How does a small protein hold on to a surface that mixes backbone hydrogen-bonding groups, oily side chains and charges? Each polar group it buries gives up water and needs a new partner, while each nonpolar patch needs a matching shape. Here that surface belongs to a bacterial D-aminoacyl-tRNA deacylase, and our candidate is an 88-residue minibinder. Every structure and outcome we discuss comes from computation rather than measurement.

The target: MRALVQRVNCAQVFIDDDTDKTLAGIISGEPNRAIEKGIVVLLGVGHNDREEDAHRLWRKISSLRIFEDDTHKTNLSLAEVNAQALIVSQFTLFADVSHGRRPSFARSASQEQALSLYRFFCKQVIDTLPSAAFGEFGADMRIALENDGPFTIWIDTDEL

The starting binder: MSLADRYAEAIARLLREGRYDEAEALAREYLERVRRRLEEEGAEAKLIAFSSFRSSDGRFEMYSGVHEVVYSGVQLLVIKNLIVDLDQ

Co-folded model of the target and the binder:
Amino acid sequence: MRALVQRVNCAQVFIDDDTDKTLAGIISGEPNRAIEKGIVVLLGVGHNDREEDAHRLWRKISSLRIFEDDTHKTNLSLAEVNAQALIVSQFTLFADVSHGRRPSFARSASQEQALSLYRFFCKQVIDTLPSAAFGEFGADMRIALENDGPFTIWIDTDEL
Amino acid sequence: MSLADRYAEAIARLLREGRYDEAEALAREYLERVRRRLEEEGAEAKLIAFSSFRSSDGRFEMYSGVHEVVYSGVQLLVIKNLIVDLDQ
């Protein structure tokens, strides 16, 4: 299971309906979800992923010491700075050069597992971080954010 | 008919014929059109993620792209989905 984690000062989610709106029109509207200081997590679920991978991934993310202490060193985790998390599904986070050809029916099986594991991951997050926010599966979204840093971490549970 | 609908129809025909690589290429072309439209609005835009999924009943194929965007000093992630109905 893979995650791209971005440290942010704030983030806002705009969930698009069936209308093709401009960036100006979206940004001037009210966000559907918002977080303050925290992380944005793009979650990718692979074919061989299990609930244990989702549990291991969230445990790793939640324990990362990526927030600055009073001496400006990255020594603090989410809980230690009372940070929030915004979870967004991106079901395969492979680099374009690593993306292989596959039959579409094999991908269908992954979609069912991906949705189930996304929901399981989100449950792990909300059970430990009640202030977390979530995108909408399958929706067009715009996520406005202010990077804190930038500080971006790639995590793959196959490498843990 | 929207741009998305035109691409979805063309992709549906390719997928029904088993032409999966051509279907993916057309989905990526749609996302490049999205990227160019964002740039025409005055943004800087780059595709950073791409994925595809089929529904459990086999009726729908979804392509998803994420663009990293900078617009008027605001950083955004723009998530666009292309939903293809294979029963058309």

The binder's third strand pairs with target residues Met141 to Leu145. Its first two strands reach toward target Gln90 and Ala114, and its second helix meets target Leu23. Each variant is built on the best design so far, the baseline, and compared with it.

Could F53L with Y71F boost the binder's affinity? Yes, predicted binding improves, and both replacements enter the baseline. On the first strand, Phe53 lies against target Ala114, whereas the smaller Leu53 meets target Phe91 and Ala109, perhaps a better fit. On the second strand, Phe71 keeps tyrosine's contacts with target Leu23, Ala24 and Ile27, none of whose side chains needs a hydroxyl. This pair cannot tell us which replacement helps.

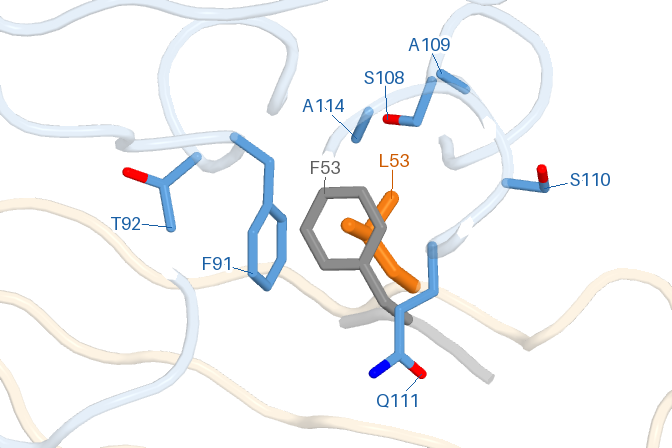
F53L near target Phe91, Ala109 and Ala114, with the old side chain gray, the new one orange and target residues blue. In every panel, a dashed line is a polar contact in that particular model; only those that persist from model to model count as bonds in the text.

Would S51I be a step backward? Yes, modelled binding worsens sharply. Ser51, on the binder's first strand, touches target Phe91 and Thr92. Isoleucine keeps only Thr92, and the binder shifts, which suggests too little room for a branched side chain.

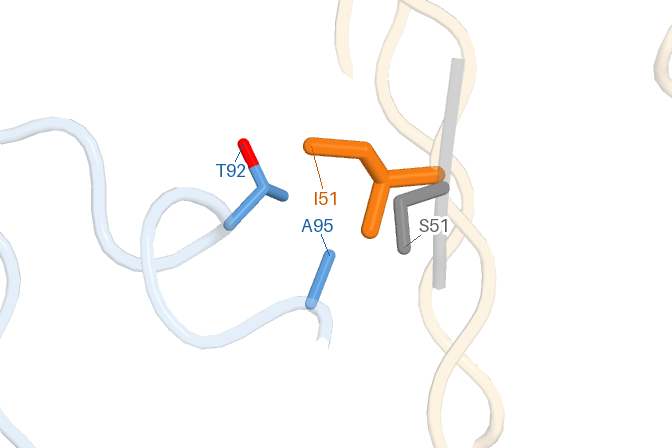
S51I near target Thr92 and Ala95, with the old binder laid onto the new pose.

Suppose someone swaps in S55H: is that an upgrade? No, it is a large predicted downgrade. The binder's loop residue Ser55 only grazes target Gln111 and Glu112, yet with histidine the binder cannot be placed reliably. The ring may crowd the loop, but such faint contacts leave the cause open.

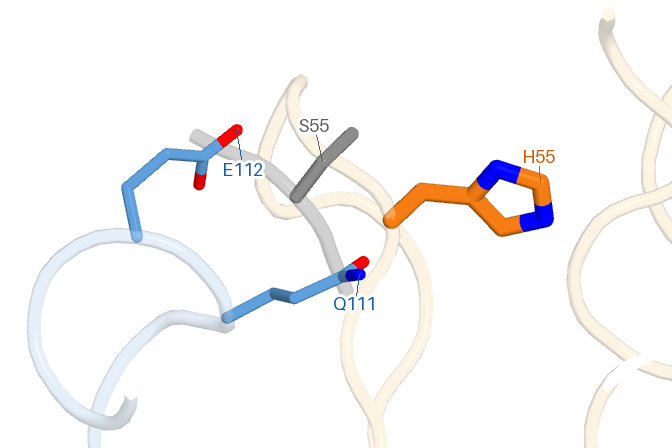
S55H laid onto the earlier pose, near target Gln111 and Glu112.

So if I introduce S51G, does binding go down? No, it is predicted to go up, and Gly51 joins the baseline. Without a side chain, this position hardly reaches target Phe91 and Thr92. Since isoleucine does far worse than serine and glycine does better, clearance here probably lets the surrounding sheet settle against the target.

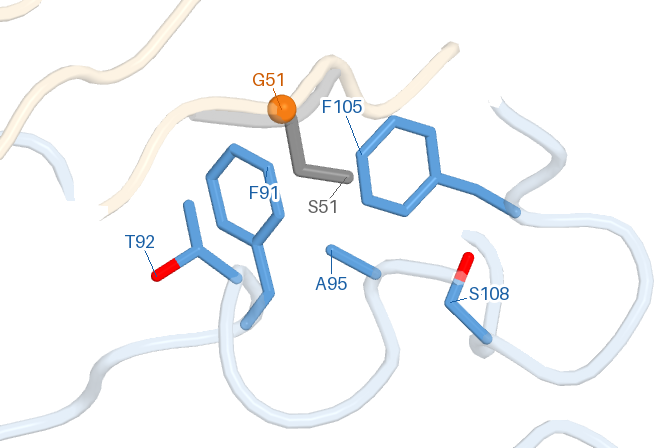
S51G beside target Phe91, Thr92 and Ala95.

What do M62A and L77K together do to the interaction? They loosen it greatly in the model, leaving no dependable arrangement. In the baseline, second-strand Met62 rests on target Phe91 and Gly138, and third-strand Leu77 on target Leu42 and Leu145. Alanine would shrink one nonpolar contact and lysine would bring charge into the other, so either could be responsible.

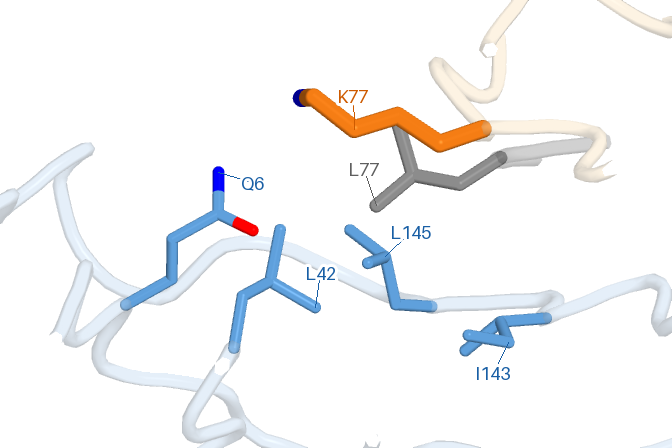
L77K laid onto the earlier pose, near target Leu42, Ile143 and Leu145.

Is it true, as my colleague thinks, that the variant with E41T and F71P binds more poorly than the baseline? Yes, far more poorly by prediction, with no convincing complex. The binder's helical Glu41 touches target Thr22 and hydrogen-bonds to the Leu23 backbone, a reach threonine may lack. Proline would remove the Phe71 ring from the target's Leu23 patch and could distort the strand. We cannot separate these effects.

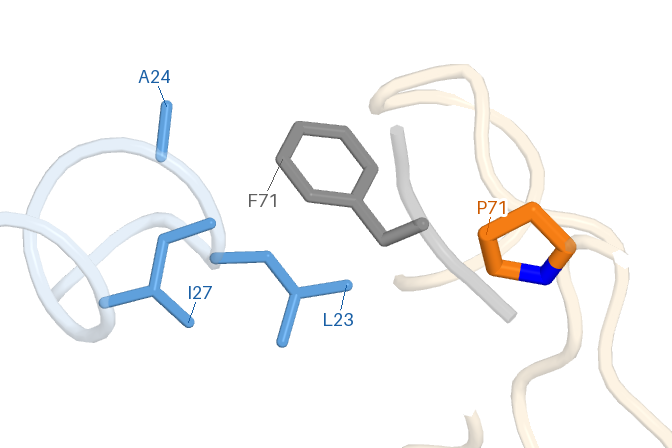
F71P laid onto the earlier pose, near target Leu23, Ala24 and Ile27.

Could E24K strengthen binding? No, predicted binding stays level, so the baseline keeps Glu24. Neither side chain at this second-helix position holds a lasting target contact in this comparison, which may be why reversing the charge matters so little.

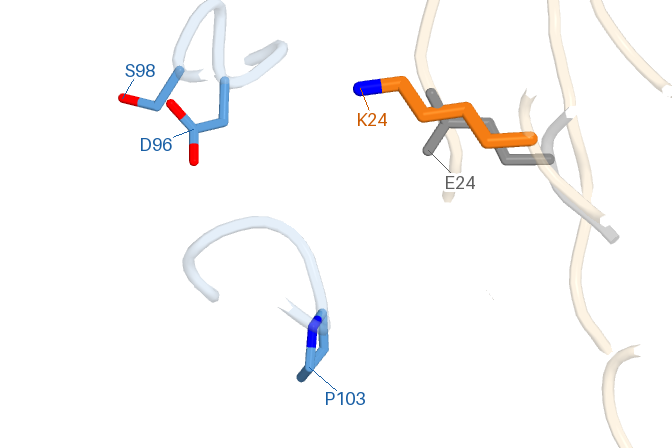
E24K with target Asp96, Ser98 and Pro103.

Would E61D with S64E set the binder back? No, the model has it standing still, and neither is kept. On the second strand, either acid at position 61 merely brushes target Gln111. Glu64 adds target Thr92 to serine's contact with Phe91, but binder Leu77 loses target Leu145, so gains and losses may cancel.

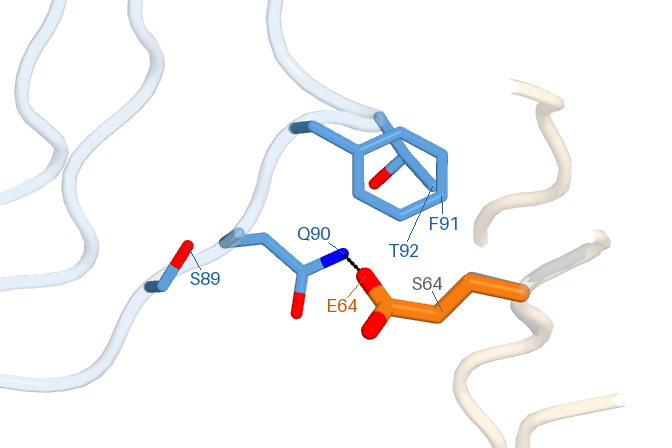
S64E beside target Gln90, Phe91 and Thr92.

Suppose we make the reversal L53F: is that an upgrade? No, it is a computed downgrade, and leucine stays. In the current baseline, Leu53 contacts target Phe91, Ser110 and Gln111, and its backbone hydrogen-bonds to Gln111. Phenylalanine loses Ser110 and that bond, and binder Phe60 loses its own backbone bond to Gln111. With position 53 now isolated, we can infer that the rigid ring fits less well.

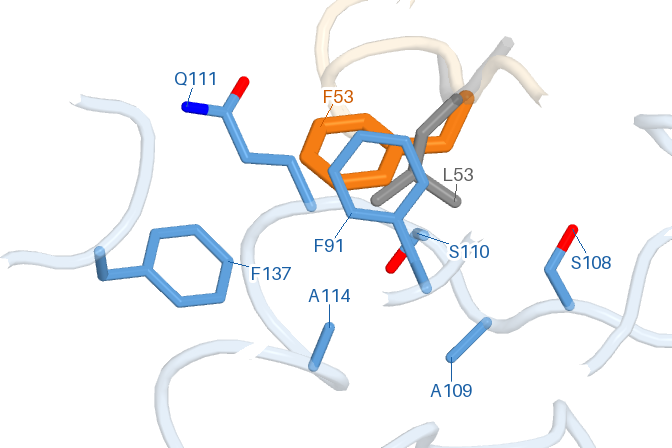
L53F among target Phe91, Ser110 and Gln111.

If I introduce R37E, does binding drop? No, it is expected to hold steady, and the baseline is unchanged. Arg37, on the binder's second helix, only skims target Asp20, and glutamate finds no regular partner. Opposite charges this loosely associated seem to contribute little.

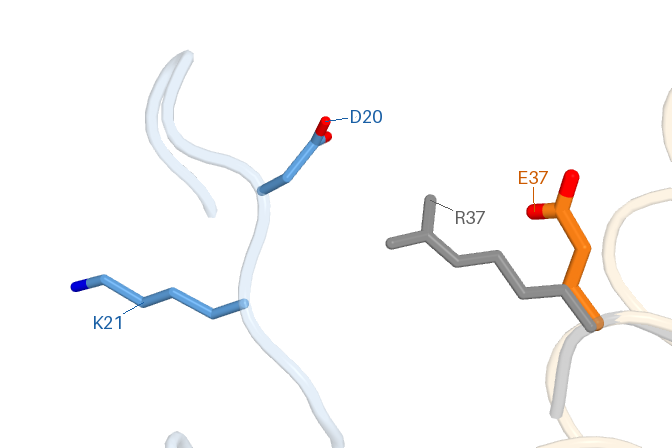
R37E near target Asp20 and Lys21.

What does L77I do to the interaction? It tightens the modelled interaction, and Ile77 is carried forward. The backbone hydrogen bond to target Ile143 and the contact with Leu145 remain, while the side chain trades target Leu42 for Ile143. Isoleucine branches near the backbone and favors strands, so it may support the pairing while staying nonpolar.

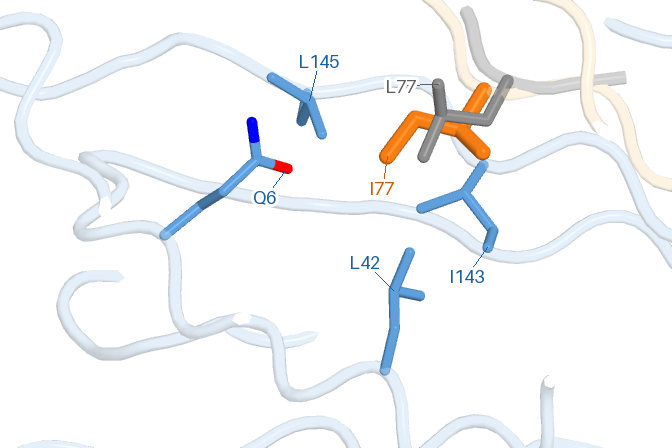
L77I among target Leu42, Ile143 and Leu145.

Is my colleague right that E61L binds more poorly than the baseline? No, predicted binding is comparable, and Glu61 stays. Leucine exchanges a glancing approach to target Gln111 for contact with Phe105. Meanwhile binder Ser64 loses its hydrogen bond to target Gln90, possibly offsetting the nonpolar gain.

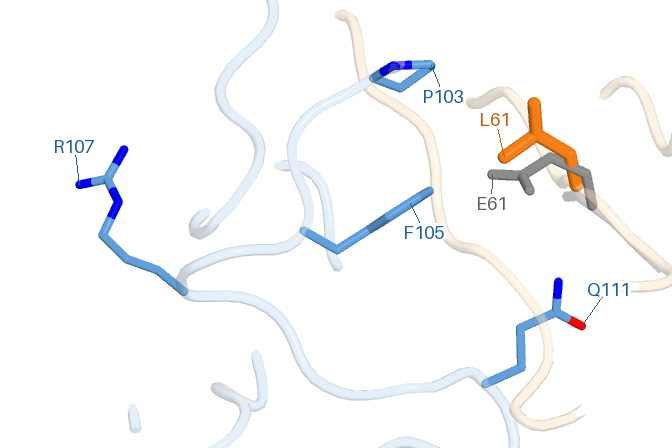
E61L near target Phe105 and Gln111.

Could V69W with Q75L boost affinity? No, predicted affinity falls steeply. Second-strand Trp69 leans on target Leu23, which valine scarcely reaches. Third-strand Leu75 keeps the backbone pairing with target Leu145 but cannot make glutamine's hydrogen bond to Asn147. Other contacts also go, including binder Phe71 with target Ala24 and binder Ile77 with target Leu145. The missing bond, the tryptophan's bulk or both may be the cause.

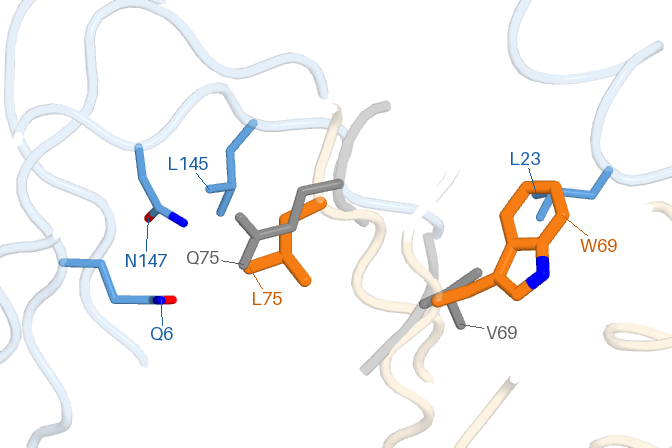
Q75L and V69W with target Leu23, Leu145 and Asn147.

Would S56H with E61Q be a step backward? Yes, a long one in the prediction. The binder's loop residue Ser56 hydrogen-bonds to target Glu112 through both backbone and hydroxyl. Histidine retains only the backbone bond, Gln61 has no consistent contact, and the binder shifts. Since position 61 tolerates other replacements, His56 is the likelier culprit, though it is not tested alone.

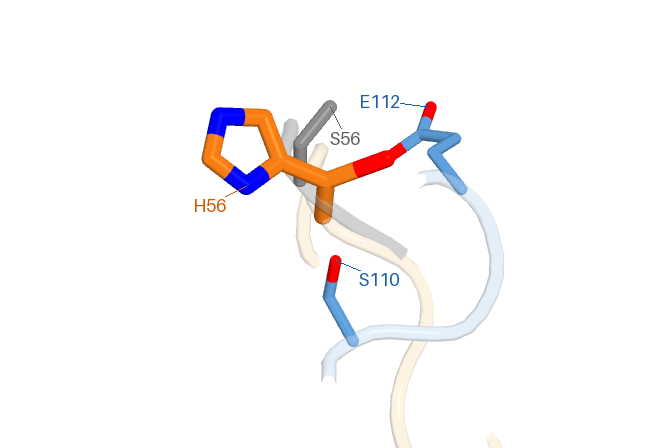
S56H beside target Ser110 and Glu112.

Suppose someone swaps in M62A and K80R: is that an upgrade? No, modelled binding is weaker. Binder Met62 now spans target Phe91, Gln111, Phe137 and Gly138, whereas alanine just grazes Phe91 and probably leaves a gap. Third-strand Arg80 preserves lysine's salt bridge to target Asp140 but loses the close packing there, and it remains near the positive Arg142. Either replacement may contribute. A complex still forms in the model with Ala62, which hints that L77K mattered in the earlier pair.

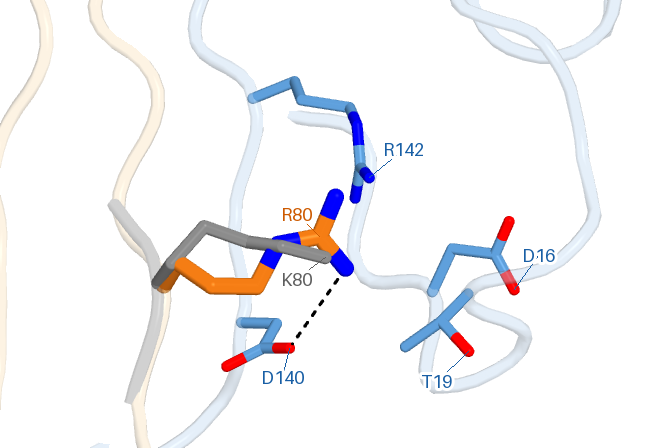
K80R near target Asp140 and Arg142.

So if I introduce Y63D and V78E, does binding go down? Yes, it is predicted to drop severely, and the binder has no trustworthy placement. In the baseline, second-strand Tyr63 hardly meets target Phe91, while third-strand Val78 lies against target Arg142. Glutamate beside arginine might look attractive, but exchanging two good strand formers for acids may destabilize the binder's own sheet. The contacts alone do not settle it.

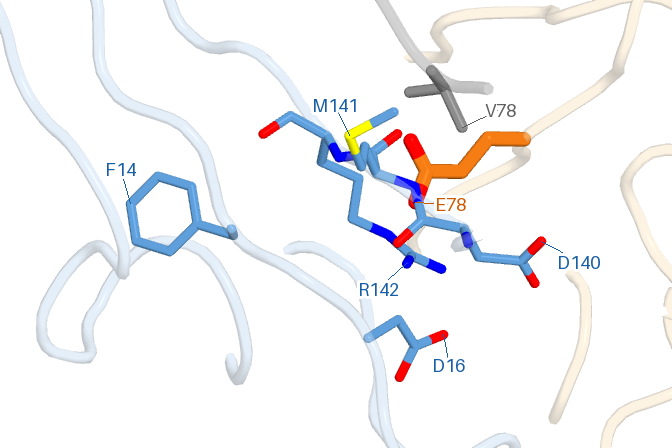
V78E laid onto the earlier pose, near target Asp140, Met141 and Arg142.

The best design therefore carries S51G, F53L, Y71F and L77I. It is predicted to bind far better than the start, with a confidently modelled interface.

Its sequence: MSLADRYAEAIARLLREGRYDEAEALAREYLERVRRRLEEEGAEAKLIAFGSLRSSDGRFEMYSGVHEVVFSGVQLIVIKNLIVDLDQ

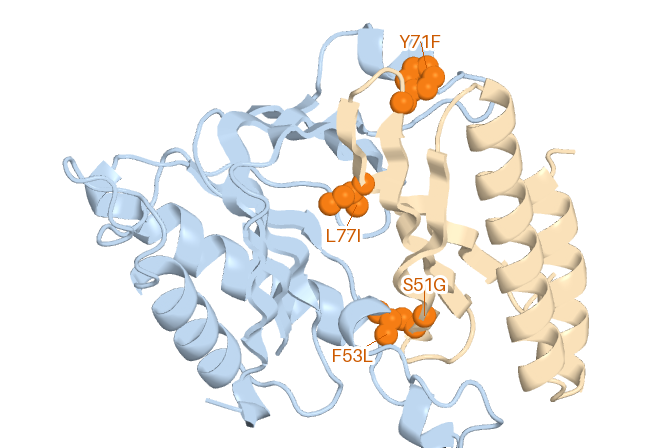
The final complex, with the target pale blue, the binder pale orange and side chains that differ from the start as orange spheres.

What, then, does this target want? The predictions favor a binder strand whose positions 75, 77 and 79 pair with the backbone of target Leu145, Ile143 and Met141. Along it, they favor Gln75 bonding to target Asn147 and a branched, nonpolar Ile77, with Val78 against target Arg142 and Lys80 and Asn81 engaging target Asp140.

Around target Phe91, they favor sizes that fit: glycine at binder position 51, leucine at 53 and probably a long methionine at 62. At the edges, the best model keeps the Ser56 hydroxyl for target Glu112, and Phe71 and Glu41 for the region of target Leu23.

They argue against bulk at binder positions 51 and 55 and, less certainly because the replacements come in pairs, against histidine at 56, proline at 71 and charges in place of the nonpolar strand residues. Binder positions 24, 37 and 61 tolerate the replacements tried, with no predicted gain.